Side-chain swaps in a minibinder against SlyD

The target was the FKBP-type peptidyl-prolyl cis-trans isomerase SlyD from Bacteroidota.

Target sequence: MTIKNNTIAAVFYTVSNAESNAVLQKVTEQPQEFLFGHEQLLEVFEKNLLELKEGDTFSFVASPEEAYGPVDPHAIFDMPLSTFEEEDGSIDEEAVQVGHVFPMQDDQGNRHLGKIIRKMKDRVTMDFNHPMAGKTLRFEGSIVSVRDAKPEELPHSHSCGCGSNDHHVHPEHKSIFEH

Starting binder, 66 residues: SSKGFNPNSLKSAMTDEEIQELLEEYRKLKSLIRKEGSEEARKEFDEKFEDIPEEVLEDYEEKYRI

Co-folded model of the target and the binder:
């Protein structure tokens, strides 16, 4: 069976910075399953894996424009170091370091992942971009298996009859695949 | 945006590499629980991820997803 719309592929892969060769993500012990044909995947990744079958390998390079886009400078800004104070007013200096990622919540309850990219005496510069933004990426890996997705694994398994538009997107809910 | 941001009080400081290692283990244990019903994997999952809110794990998974 080849990878096509409504199939699930189990995949071993690495993602590396194509310029530095630094490994950014690695899935080599337990294959990760990907659903194809529902715009859940990076487009360049989906395109390069279409038509592959069990035992096939892949290797390709994606520009930032094909991958996670350029760095958005509006997602980079300073915030007071006091943001990281614990209840007793102390700051865990080992935790509050350049390169560390913080799950954060804004005053509207929205969740974000911010990385410290610069630390100053009274403030830090936070970067809320995708970890791979602005990078040229090398994708390498192999196809472990390919199968048809079960009906409950599809994002719209209970279809509400929303005018038959091709963007029949049901809000994130009870798909067994998503939980 | 310059709005007030607050870190979560739990496990708020990890590098990208540490998050990737965490996610690899998270995915592995979830697969073993779901596909094999492993009681050992369930116990290990509960122990390793007890202190991490599930919504934080979901945020990591979404952000580092292909």
């Amino acid at each position: 069976m080849t990878i096509k719309n409504n199939t699930i592929a189990a995949v071993f892969y690495t993602v590396s910075n194509a310029e530095s060769n630094a490994v950014l993500q690695k899935v080599t012990e337990q294959p990760q399953e990907f659903l194809f044909g529902h715009e859940q995947l990076l487009e360049v990744f989906e395109k390069n894996l279409l038509e592959l079958k069990e035992g096939d390998t892949f290797s390709f390079v994606a520009s930032p424009e094909e991958a996670y886009g350029p760095v958005d400078p509006h997602a980079i800004f300073d915030m007071p170091l006091s943001t990281f104070e614990e209840e007793d007013g102390s700051i865990d200096e080992e935790a509050v370091q350049v390169g560390h990622v913080f799950p954060m919540q804004d005053d509207q309850g929205n969740r974000h992942l911010g990385k410290i990219i610069r630390k100053m005496k009274d403030r830090v510069t936070m970067d809320f971009n995708h970890p791979m933004a602005g990078k040229t990426l090398r994708f390498e890996g192999s196809i472990v298996s390919v199968r048809d997705a079960k009906p409950e694994e599809l994002p719209h398994s209970h279809s509400c009859g929303c005018g038959s538009n091709d963007h029949h997107v049901h809000p994130e809910h009870k798909s067994i695949f998503e939980h | 945006s310059s709005k007030g941001f607050n870190p979560n009080s739990l496990k708020s400081a990890m590098t990208d590499e540490e998050i990737q290692e965490l996610l690899e283990e998270y995915r592995k244990l979830k697969s073993l629980i779901r596909k094999e019903g492993s009681e050992e994997a369930r116990k290990e999952f509960d122990e390793k991820f007890e202190d991490i809110p599930e919504e934080v794990l979901e945020d990591y998974e979404e952000k580092y997803r292909i």

All structures here were modeled, and every effect on binding is a prediction rather than a measurement.

Candidate 1. S9A changed a serine in the binder's first helix that had no lasting target contact. The swap boosted predicted binding and became the baseline. Alanine made no firm contact either, so it may have helped by stabilizing the helix.

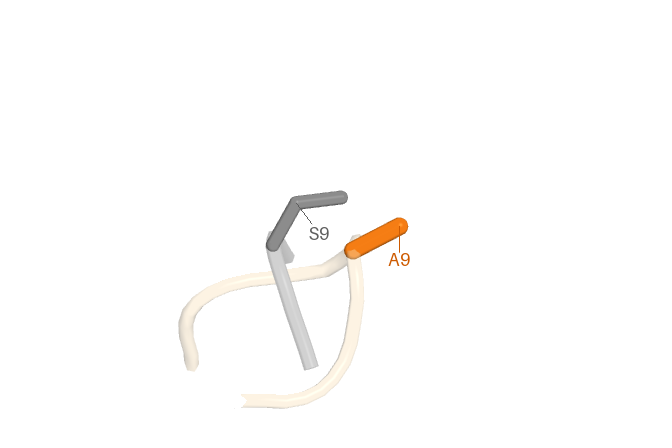
S9A, with the old side chain gray and the new one orange; target residues, blue in these close-ups, are too distant to appear. The close-ups each come from a single predicted structure, whose polar contacts are dashed; the text counts only contacts that most of the models share.

Candidate 2. R65E reversed a charge in the binder's tail, where the backbone hydrogen-bonded to target Y68. The target was predicted to be engaged far worse than by the baseline. No reliable binding mode emerged, perhaps because this acidic target repelled the added negative charge.

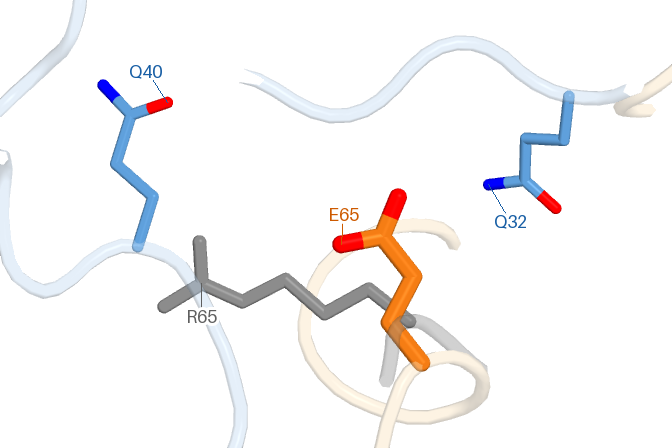
R65E near target Q32 and Q40.

Candidate 3. S12T+A13L+M14W altered a stretch where S12 grazed target V101 and P103, A13 lay against F102, and M14 paired backbones with V101. The combination appeared unfavorable to predicted binding and was dropped. T12 met target P103 and W14 kept the backbone bond, but L13 lost contact. No single swap could be blamed.

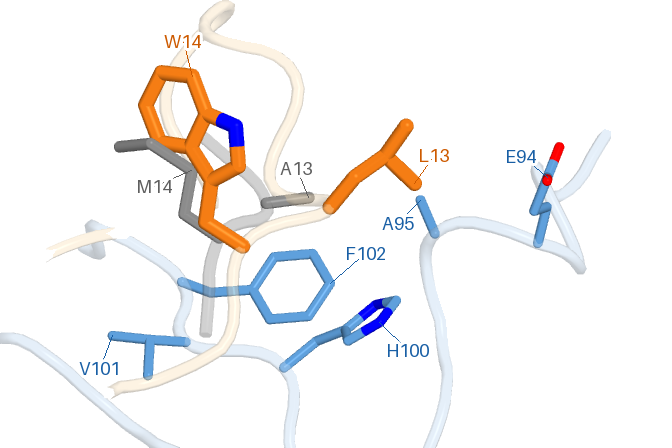
A13L and M14W beside target E94, A95, H100, V101 and F102.

Candidate 4. Y60F removed the hydroxyl from a tyrosine in the binder's fourth helix that rested on target L113. According to the prediction, the variant bound far worse than the baseline. The ring still reached L113 and added P103, while binder D59 left L113. These small shifts did not explain so large a loss.

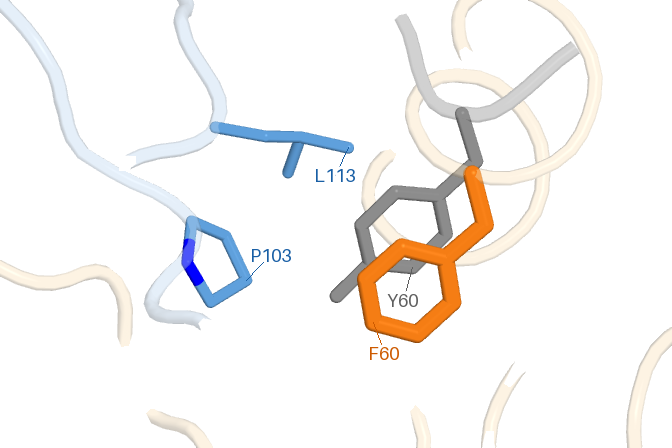
Y60F beside target P103 and L113.

Candidate 5. F5N replaced a binder loop residue nestled among target F77, M79, M104, D106, H112 and F128. For predicted binding, the swap was roughly neutral, and F5 stayed. Asparagine only brushed target T83 and M104, the binder shifted, and its backbone bonds to Q105 and D107 disappeared. Why this cost so little was unclear.

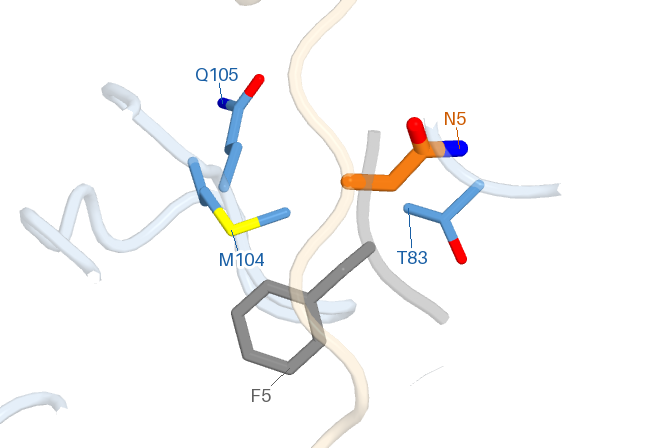
F5N near target T83, M104 and Q105.

Candidate 6. D59K changed a fourth-helix aspartate that touched target L113 and formed a salt bridge with R111. The variant was expected to bind much more weakly than the baseline. The model could not place it with confidence, plausibly because an attractive charge pair had become a repulsive one.

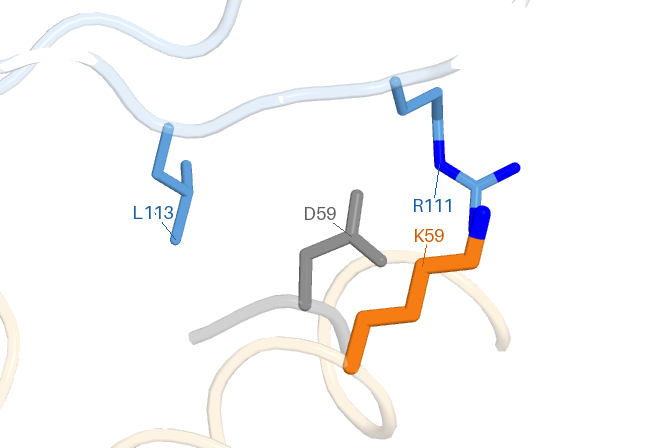
D59K beside target R111 and L113.

Candidate 7. S2F put an aromatic ring in the binder's opening strand, where serine had no persistent contact. In this binder, the swap improved predicted binding and was carried forward. Both F2 and binder F5 now met target F177, and binder L10 reached F84. Burying more nonpolar surface was the likely benefit.

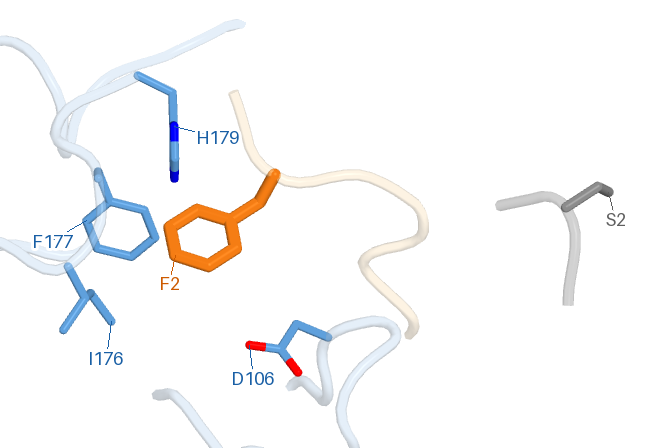
S2F near target D106, I176, F177 and H179.

Candidate 8. S1G+K28R+K63R combined distant sites. Binder S1 skimmed target H179, K28 touched Q30, and K63 lay over L113 and P131 while hydrogen-bonding to F128, N129 and H130. With these swaps, modeled engagement matched the baseline, and none was kept. G1 made no contact and R28 retained Q30. R63 gained target V101 but lost the F128 and N129 bonds and approached the positive K115, so effects may have canceled.

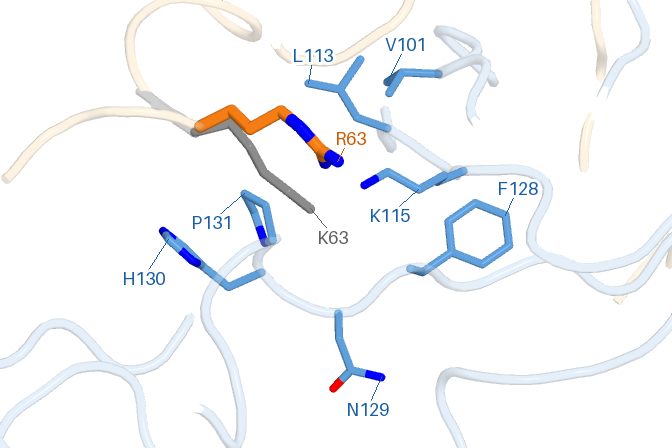
K63R among target V101, L113, K115 and F128 through P131.

Candidate 9. A9G trimmed the first-helix alanine, which by now lightly touched target P103. The swap was predicted to be strongly unfavorable to binding. No dependable complex was found. Glycine tends to loosen helices, so this and the earlier gain over serine suggested that position 9 served mainly to support the binder's fold.

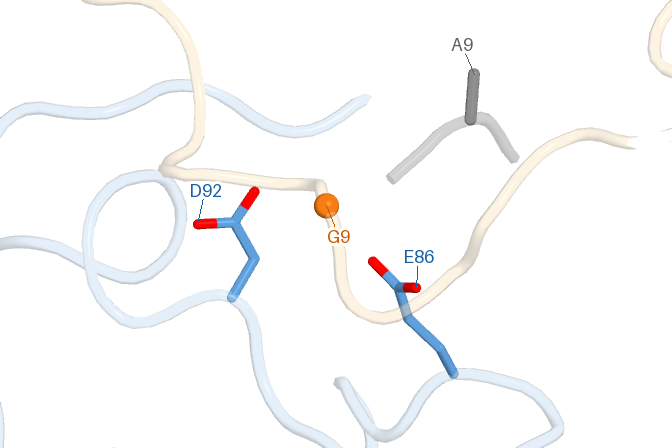
A9G near target E86 and D92.

Candidate 10. I66N made the binder's last residue polar. Isoleucine had sat against target Y13, F34 and F45, pairing its backbone with L42. The prediction had the variant binding far worse than the baseline, with no convincing placement. An amide probably suited this aromatic pocket poorly.

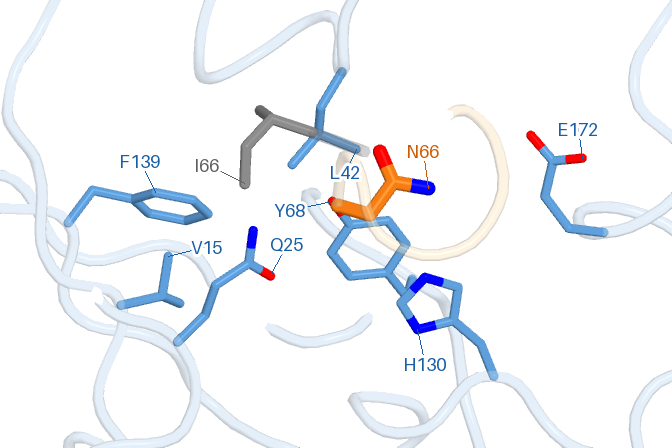
I66N near target V15, Q25, L42, Y68, H130, F139 and E172.

Candidate 11. R65E was applied to the baseline carrying F2, in which the arginine only grazed target Q40 and Y68. For predicted binding, it was severely detrimental. The binder again found no settled position. With so little direct contact to lose, charge remained a plausible cause.

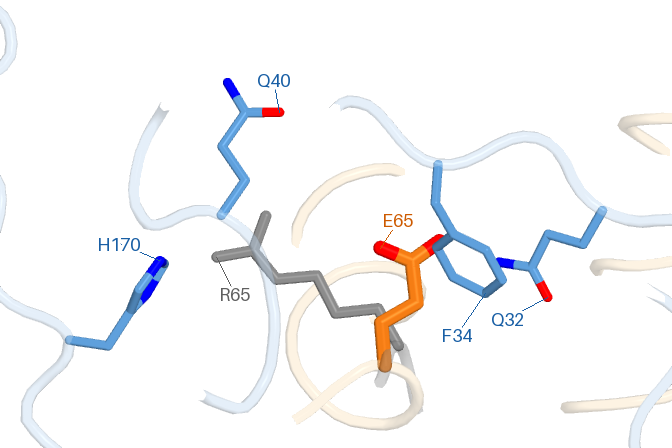
R65E near target Q32, F34, Q40 and H170.

Candidate 12. Y64T shortened a residue at the end of the binder's fourth helix that leaned on target P131. One would have expected this variant to bind far more weakly than the baseline. Threonine kept P131 and added M132 and a backbone bond to Y68, while the binder's second helix rearranged its contacts. Losing the ring, or adding a branched residue less suited to helices, may have outweighed these gains.

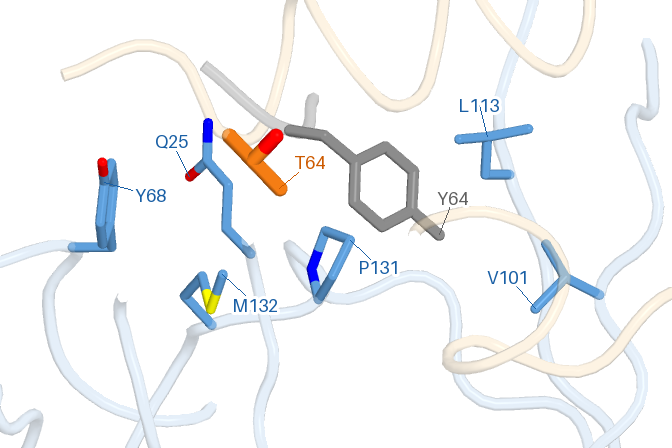
Y64T among target Q25, Y68, V101, L113, P131 and M132.

Candidate 13. G4L+Q20N+K63R changed a strand glycine that skirted target Q105 through D107, a second-helix glutamine that touched Q25 and bonded to L24, and the lysine over L113 and P131. Together they boosted predicted binding and formed the new baseline. L4 settled against target F84 and F102, N20 kept only faint contacts, and R63 again reached V101.

The binder's opening strand also changed register. S1 now bonded to target D107 and K3 to Q105, while F2 occupied the site around F77 and M79 formerly held by F5. Leucine plausibly drove this rearrangement, but it was never tested alone.

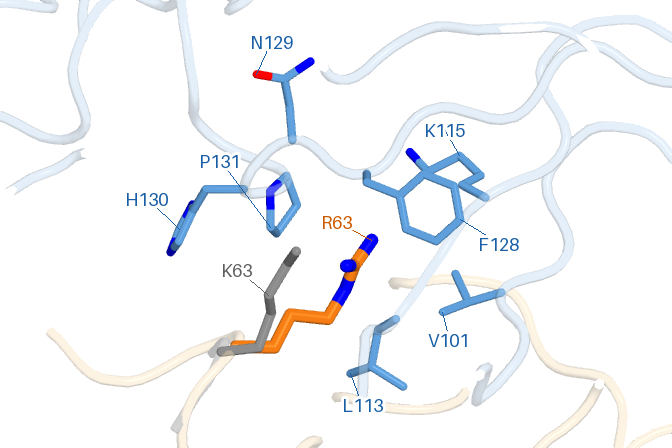
K63R beside target V101, L113, K115 and F128 through P131.

Candidate 14. S1G removed a side chain that hydrogen-bonded to target D107, as did its backbone. The target was predicted to be engaged about as well as by the baseline, which stood. Glycine kept the backbone bonds, suggesting that the hydroxyl was dispensable.

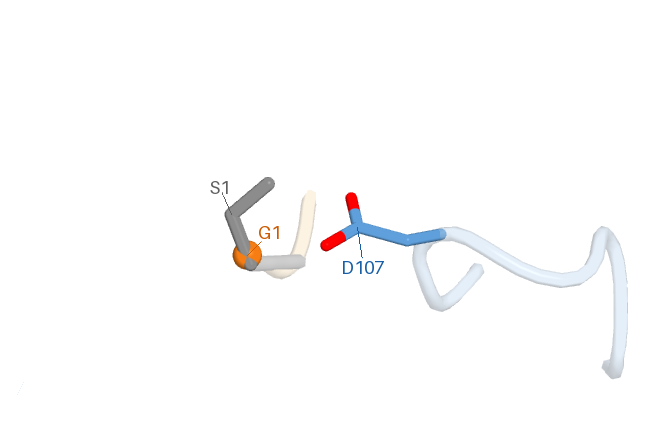
S1G beside target D107.

Candidate 15. E62R reversed the charge of a fourth-helix residue with no regular target contact. The swap seemed inconsequential for predicted binding and was set aside. Arginine came near the like-charged target R111, and binder R63 gained bonds to the L113 and F128 backbones, evidently without net effect.

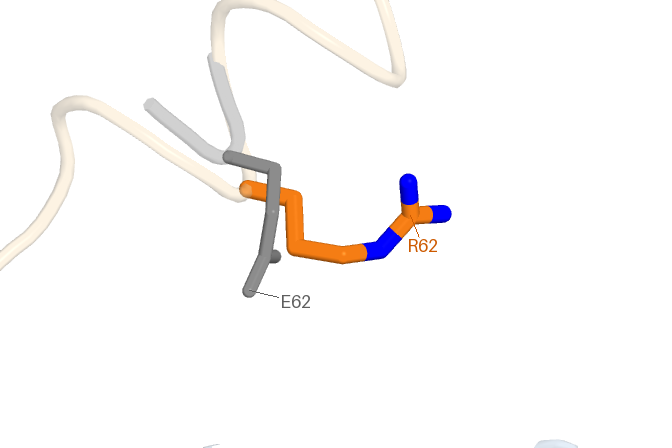
E62R, with no target residue close enough to draw.

Candidate 16. E24Q neutralized a second-helix glutamate that just reached target K26 and V27. According to the prediction, the variant bound much like the baseline, so E24 stayed. Glutamine bonded to the K26 backbone and rested on V27, but these peripheral contacts apparently added little.

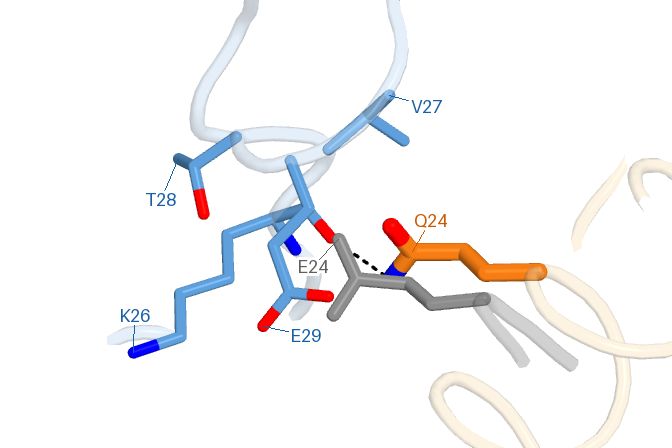
E24Q beside target K26, V27, T28 and E29.

Candidate 17. K35R exchanged basic residues in the binder's second helix, where lysine had no stable partner on the target. The swap was neutral for computed binding and was not adopted. Arginine likewise stayed out of contact, which probably explained the tolerance.

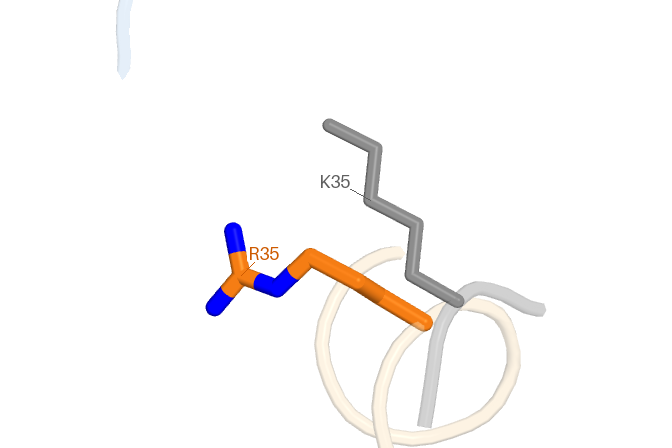
K35R, with no target residue near enough to show.

Candidate 18. K3Q removed a charge from the binder strand, at the residue whose backbone paired with target Q105. The variant was expected to bind about as tightly as the baseline, and K3 remained. The pairing survived, suggesting that the backbone did the work here.

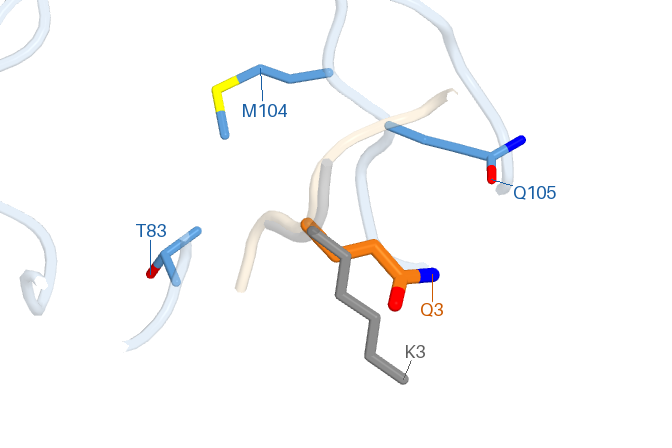
K3Q near target T83, M104 and Q105.

The best design was candidate 13, carrying S2F+G4L+S9A+Q20N+K63R. It was predicted to bind far better than the starting binder, with a confidently modeled interface.

Final sequence: SFKLFNPNALKSAMTDEEINELLEEYRKLKSLIRKEGSEEARKEFDEKFEDIPEEVLEDYEERYRI

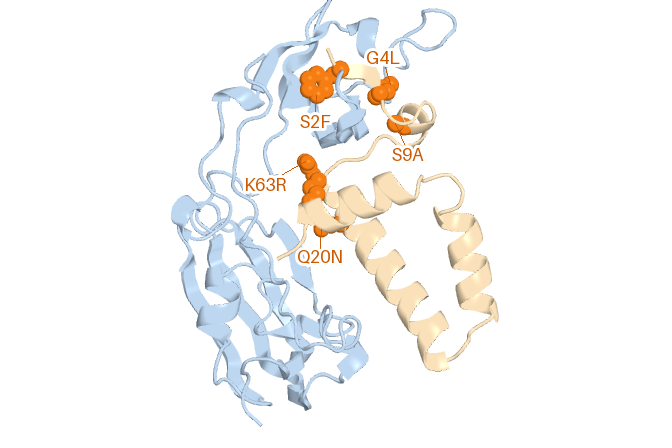
The final complex, with the target pale blue, the binder pale orange and side chains that differ from the start as orange spheres.

The predictions favored hydrophobic anchors at both ends of the binder. F2 filled the target site around F77, M79 and F128, and I66 filled the one formed by Y13, F34 and F45. Binder L4 against target F84 and F102 was part of the best combination, though its own contribution was not isolated. Backbone pairing with target V101, P103, Q105 and D107 supported the interface.

In the fourth helix, the models preferred an acid at 59 facing target R111, and tyrosines at 60 and 64 against target L113 and P131. They also favored helix-forming alanine at binder position 9 and arginine over glutamate at 65, while positions 1, 3, 24, 35 and 62 tolerated the swaps tried. The predictions argued most strongly against glycine at 9, charge reversal at 59 or 65, phenylalanine at 60, threonine at 64 and a polar residue such as asparagine at 66.